User: My target is a twin-arginine translocation signal domain-containing protein from Mycobacteriales, or possibly one domain of it.

Target sequence: MSARTRQHVLRTLAVAVAAATATVLSPTGEAAAAVRPGLYTSTTWSSGIILLQREGRVQNGELVLIGRYRIHPTRNGGYVDFFPSHRVIMNSDGRGGYEGPAFLGGLEVGRFTLTPR

Starting minibinder: SLKDQLEDLEEQYGFMKKLAKIMLGKAKKEIKRAAKKSGKAYRRAVKKYKRVRKKLKRFLREAMRIIQRLRRRLQ

Where does the binder sit?

Advisor: Its two helices lie against target strands carrying Leu51, Leu52, Arg54, Tyr69, Phe83 and Leu104, and against neighboring loops. The structures and binding outcomes here all come from computation, not experiment.

User: What does the binder swap Glu7→Phe do in the first helix?

Advisor: Glu7 rests against target Ile66. The variant ranks far worse, so the start remains the running best. No reliable pose emerges, leaving the cause uncertain, though an aromatic ring may fit poorly beside this loop.

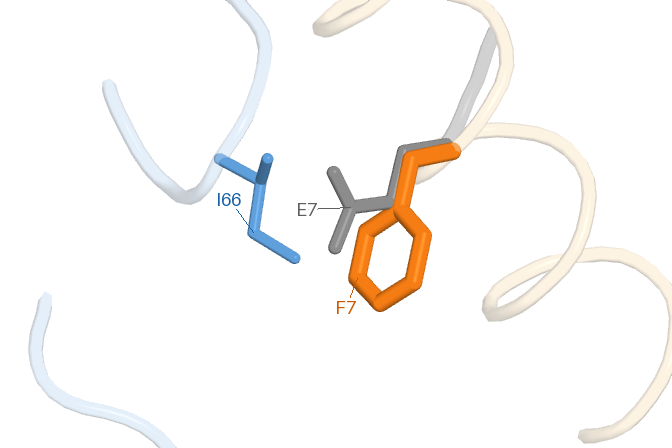
Glu7→Phe beside target Ile66, with the variant overlaid on the earlier pose, the old side chain gray, the new one orange and the target blue. Here and below, any dashes link polar atoms that lie close in one sampled model; some don't hold up in repeat predictions, and the text doesn't count them.

User: How about Asp8→Tyr?

Advisor: Asp8 touches target Ile66, Gly67 and Tyr69, hydrogen-bonding to Tyr69 and the Gly67 backbone. Computed binding goes down sharply, and the swap is dropped. The binder cannot be placed with confidence. A large ring probably cannot reproduce the small carboxylate's polar contacts.

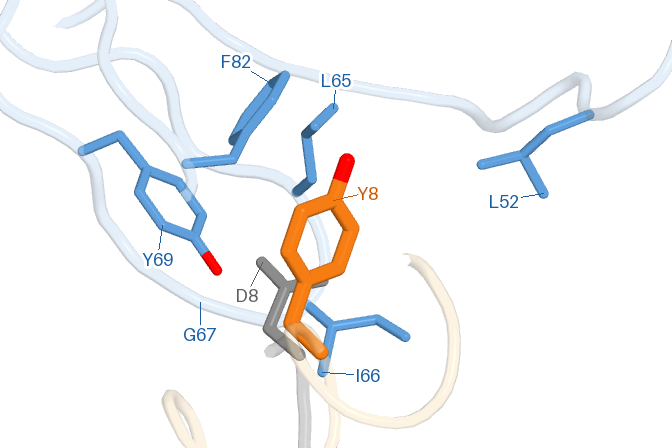
Asp8→Tyr among target residues including Ile66, Gly67 and Tyr69.

User: And Glu62→Lys, in the second helix?

Advisor: Glu62 has no steady partner on the target. This step ranks worse and is set aside. Lysine finds no partner either, while binder Gln5 and Asp8 lose packing against target Gly67, and Gln5 loses its hydrogen bond to the target's Arg68 backbone. The charge reversal may act indirectly.

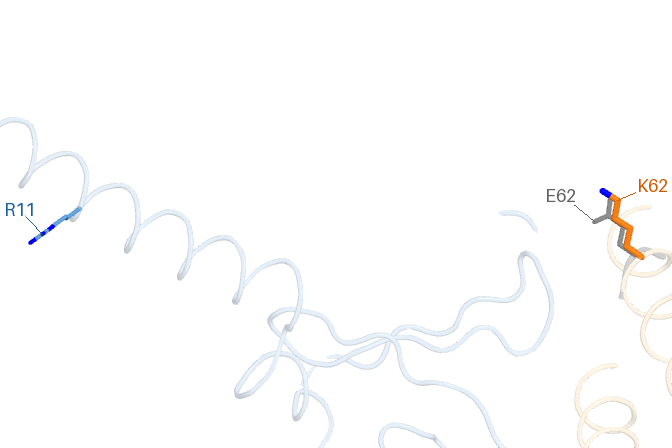
Glu62→Lys with target Arg11.

User: What happens with Glu11→Ile?

Advisor: Glu11 lies against target Leu52 and forms a salt bridge with target Arg54. The variant is expected to be a far stronger binder and becomes the running best. Ile11 keeps the Leu52 contact, and binder Asp8 now pairs with Arg54, giving up its hydrogen bond to target Gly67. Isoleucine likely suits the nonpolar leucine while freeing the arginine for Asp8.

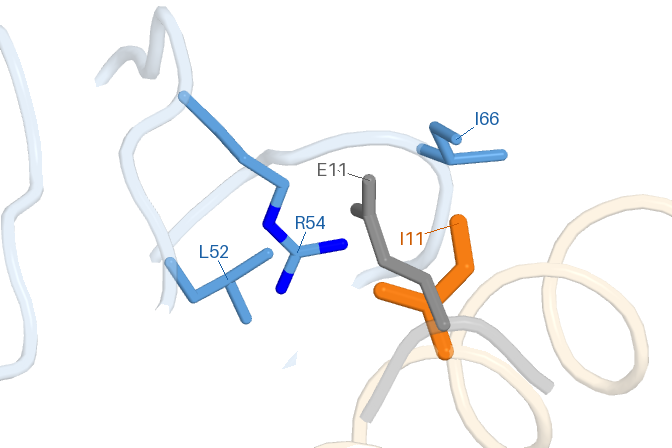
Glu11→Ile with target Leu52, Arg54 and Ile66.

User: What about Ala63→Glu together with Ile67→His?

Advisor: Both original residues touch target Phe83. The pair ranks far worse and is discarded. There is no dependable pose to inspect. Polar groups may be unwelcome beside that ring, but neither swap can be blamed alone.

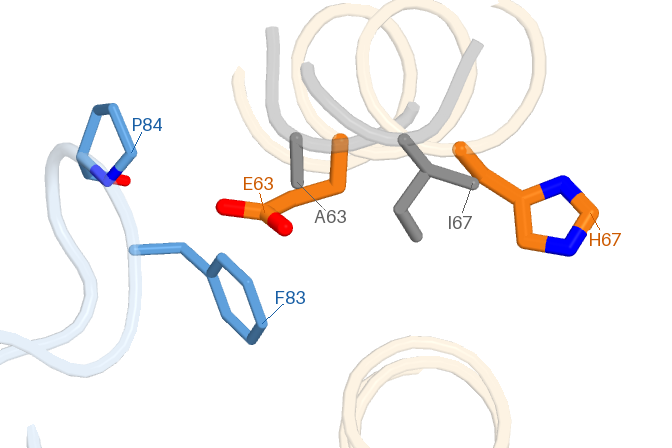
Ala63→Glu and Ile67→His near target Phe83 and Pro84.

User: Does Arg69→Lys matter?

Advisor: Binder Arg69 makes no lasting target contact. Computed binding is about level, so arginine stays. Lysine is likewise unengaged, and keeping the charge presumably disturbs little.

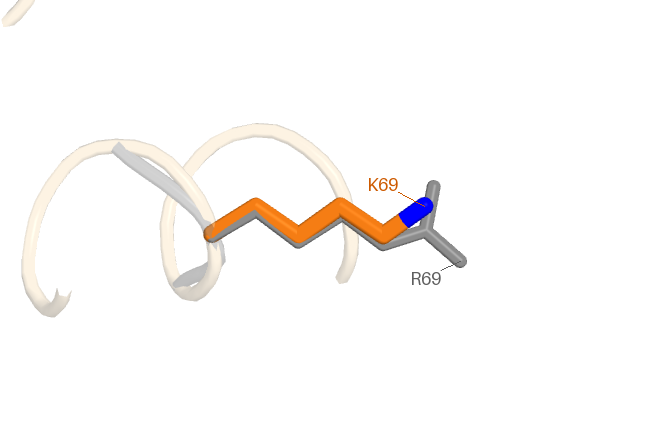
Arg69→Lys, with the old binder overlaid on the new pose and no target residue near enough to draw.

User: And Leu56→Arg?

Advisor: Leu56 sits against target Leu104 and Leu107. The ranking hardly moves, and leucine is retained. Arg56 has no steady contact; binder Met23 gains target Leu107, while binder Met16 loses target His86. The gain may offset the losses, or Leu56 may contribute little.

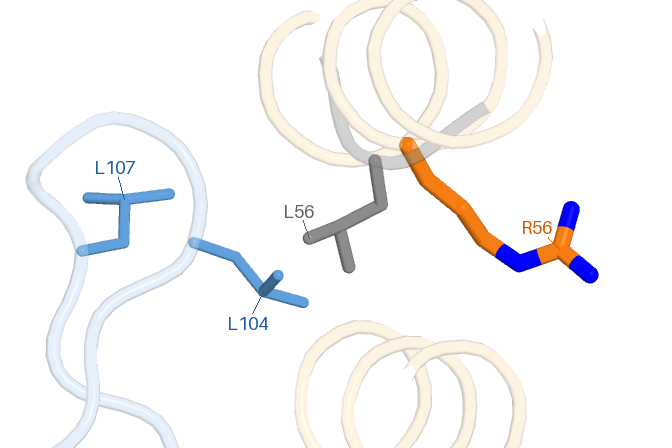
Leu56→Arg with target Leu104 and Leu107.

User: What does Phe59→Val do?

Advisor: Phe59 covers target Ser85, Leu104 and Gly105. Computed binding goes up, and Val59 joins Ile11 in the running best. Valine still touches Ser85 and Leu104. Binder Lys55 now hydrogen-bonds to the Gly105 backbone and binder Glu62 to Ser85, although binder Tyr13 leaves target Phe83. The smaller side chain may let its neighbors reach these loops.

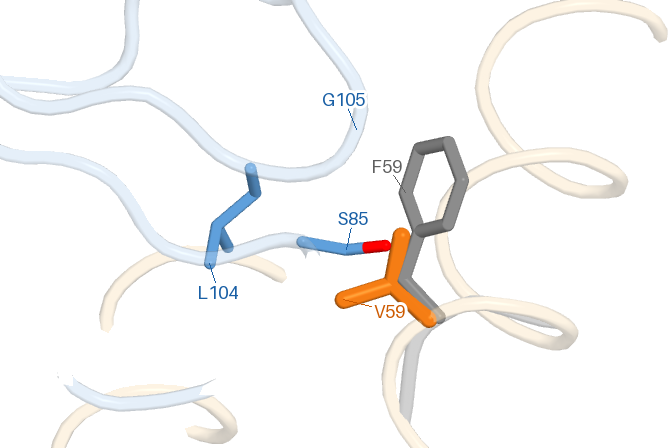
Phe59→Val with target Ser85, Leu104 and Gly105.

User: How does Gln12→Leu fare?

Advisor: Gln12 contacts target Phe82. A far weaker binder is expected, so glutamine stays. Leucine reaches target Ile66, Phe82 and Phe83, but binder Asp4 and Gln5 lose their hold on the target stretch from Ile66 to Arg68. Extra local packing seems to come at the expense of seating the helix's beginning.

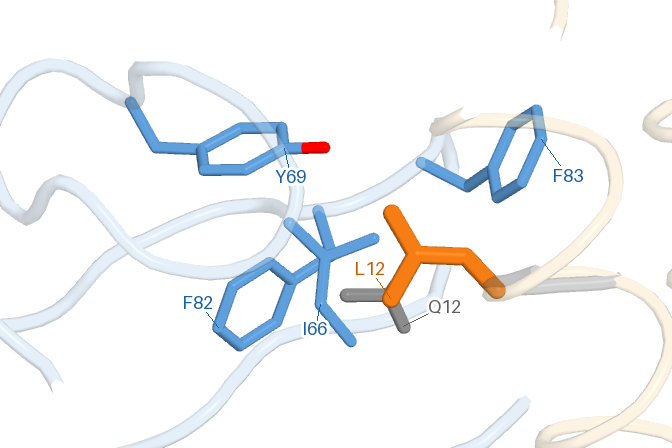
Gln12→Leu with target Ile66, Tyr69, Phe82 and Phe83, the old binder overlaid on the new pose.

User: What about Lys26→His?

Advisor: In the running best, Lys26 hydrogen-bonds to target Ser47. This step ranks about the same and is not carried forward. Histidine makes that bond too, which suggests the site accommodates either.

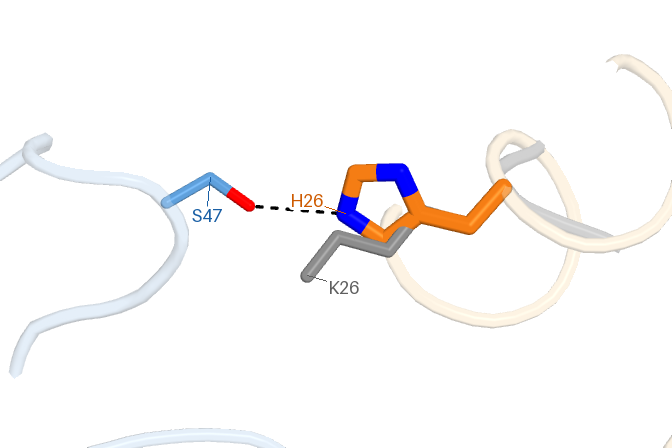
Lys26→His beside target Ser47.

User: And Asp8→Ile?

Advisor: Asp8 now has its salt bridge to target Arg54, hydrogen bonds to target Tyr69 and the Ile66 backbone, and packing against both and Gly67. Computed binding goes down, and aspartate is kept. Isoleucine touches Ile66 and Gly67 but makes none of those polar bonds. Binder Ile11 and Gln12 gain contacts, while Asp4 and Gln5 lose theirs. Nonpolar packing apparently cannot replace the polar network.

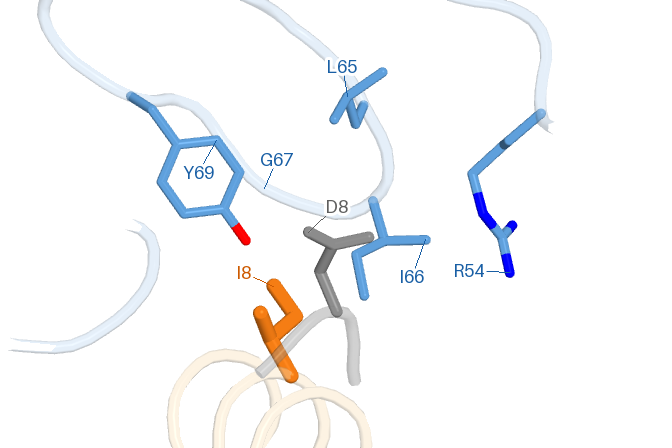
Asp8→Ile with target Arg54, Ile66, Gly67 and Tyr69.

User: What does Asp8→Asn give?

Advisor: Aspartate starts with that same network around target Arg54 and Tyr69. The variant ranks far worse, leaving the running best unchanged. Asparagine touches only target Ile66, and binder Asp4 and Gln5 again let go, despite a few gains elsewhere. Since the shape is so similar, the negative charge probably matters.

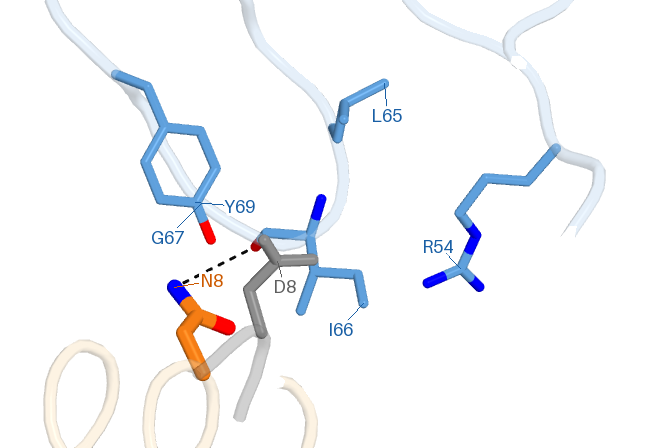
Asp8→Asn with target Arg54, Ile66, Gly67 and Tyr69.

User: How about Lys26→Leu?

Advisor: Lys26 still offers its hydrogen bond to target Ser47. Computed binding holds roughly steady, and lysine remains. Leucine only grazes the serine, so that bond appears dispensable.

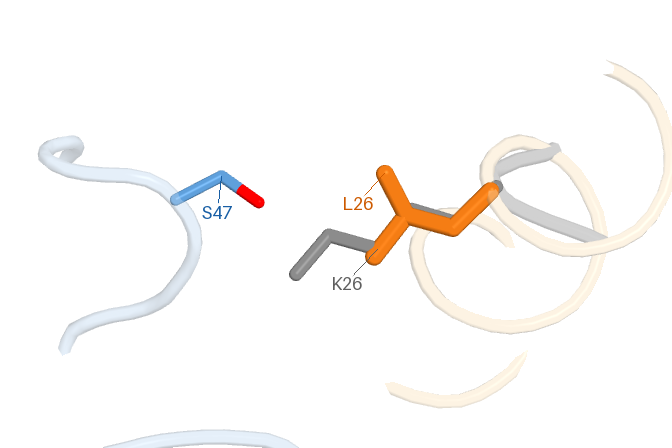
Lys26→Leu beside target Ser47.

User: What happens with Phe15→Val plus Ala27→Leu?

Advisor: Phe15 lies across target Thr44, Leu51 and Leu52, while Ala27 has no stable target contact. Together the swaps rank better, and both enter the running best. Val15 keeps Thr44 and Leu52, and Leu27 remains unengaged. Binder Lys18 gains target Leu51 and binder Ile22 gains target Ser46, though binder Lys55 loses packing against target Gly105. Less bulk at position 15 may help the helix settle, but this step cannot separate the two effects.

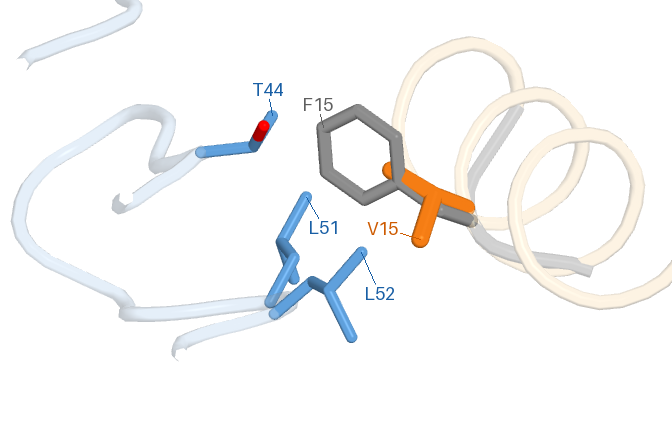
Phe15→Val with target Thr44, Leu51 and Leu52, the old binder overlaid on the new pose.

User: And Leu9→Val with Ala63→Gln?

Advisor: Leu9 touches target Tyr69 and Phe83, and Ala63 also meets Phe83. This design is expected to be a much weaker binder, so neither swap is kept. Both new residues reach Phe83, but Val9 misses Tyr69. Binder Ile66 loses Phe83 and binder Val59 loses target Leu104, while binder Lys55 and Leu56 gain target Leu107. Either swap, or both, may disturb the fit around Phe83.

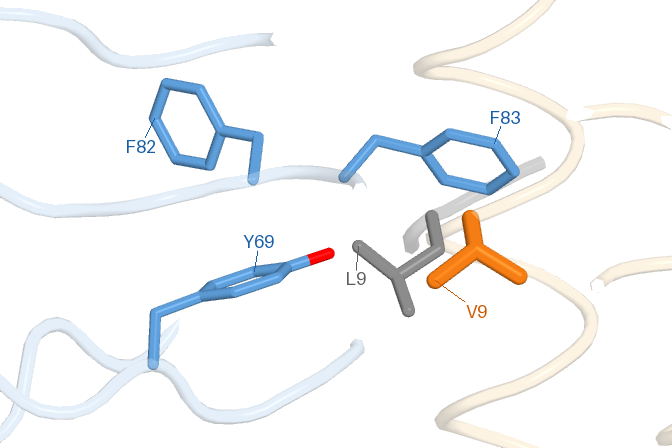
Leu9→Val with target Tyr69, Phe82 and Phe83.

User: What does Glu7→Lys do?

Advisor: Glu7 still leans on target Ile66. The ranking is essentially unchanged, and glutamate stays. Lysine keeps the contact, suggesting that this position accepts a flexible polar side chain of either charge, and that phenylalanine's trouble lies in its ring.

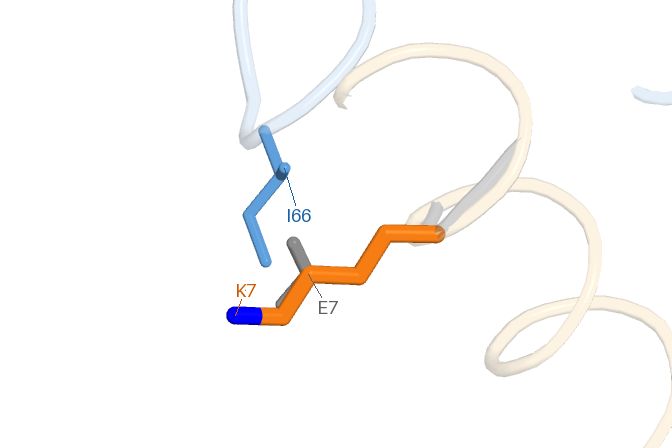
Glu7→Lys beside target Ile66.

User: Which design is best overall?

Advisor: The one carrying Glu11→Ile, Phe15→Val, Ala27→Leu and Phe59→Val. It ranks far better than the start, and its interface is predicted with confidence.

Its sequence: SLKDQLEDLEIQYGVMKKLAKIMLGKLKKEIKRAAKKSGKAYRRAVKKYKRVRKKLKRVLREAMRIIQRLRRRLQ

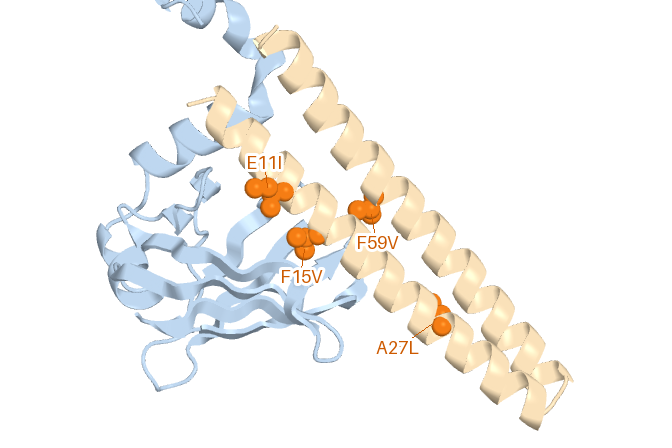
The whole final complex, with the target pale blue, the binder pale orange and side chains that differ from the start as orange spheres.

User: So what does this target want from a binder?

Advisor: On the first helix, the predictions favor aspartate at position 8, bonded to target Arg54, Tyr69 and the Ile66 backbone, with nonpolar isoleucine at 11 against target Leu52. They prefer glutamine to leucine at 12, and designs in which binder Gln5 loses target Gly67 and Arg68 consistently rank worse. Binder Met16, Leu19, Ile22 and Met23 extend the nonpolar face, though no swap tests them. Valine at 15 is favored in combination with leucine at 27.

On the second helix, they favor compact valine at 59 beside target Ser85 and Leu104. Binder Ala63, Ile66 and Ile67 join Leu9 in a nonpolar cluster around target Phe83. Binder positions 26, 56 and 69 tolerate the swaps tried.

The predictions argue against replacing binder Asp8, or placing phenylalanine at 7 or lysine at 62. They also disfavor larger polar residues around target Phe83, although that evidence comes only from paired swaps.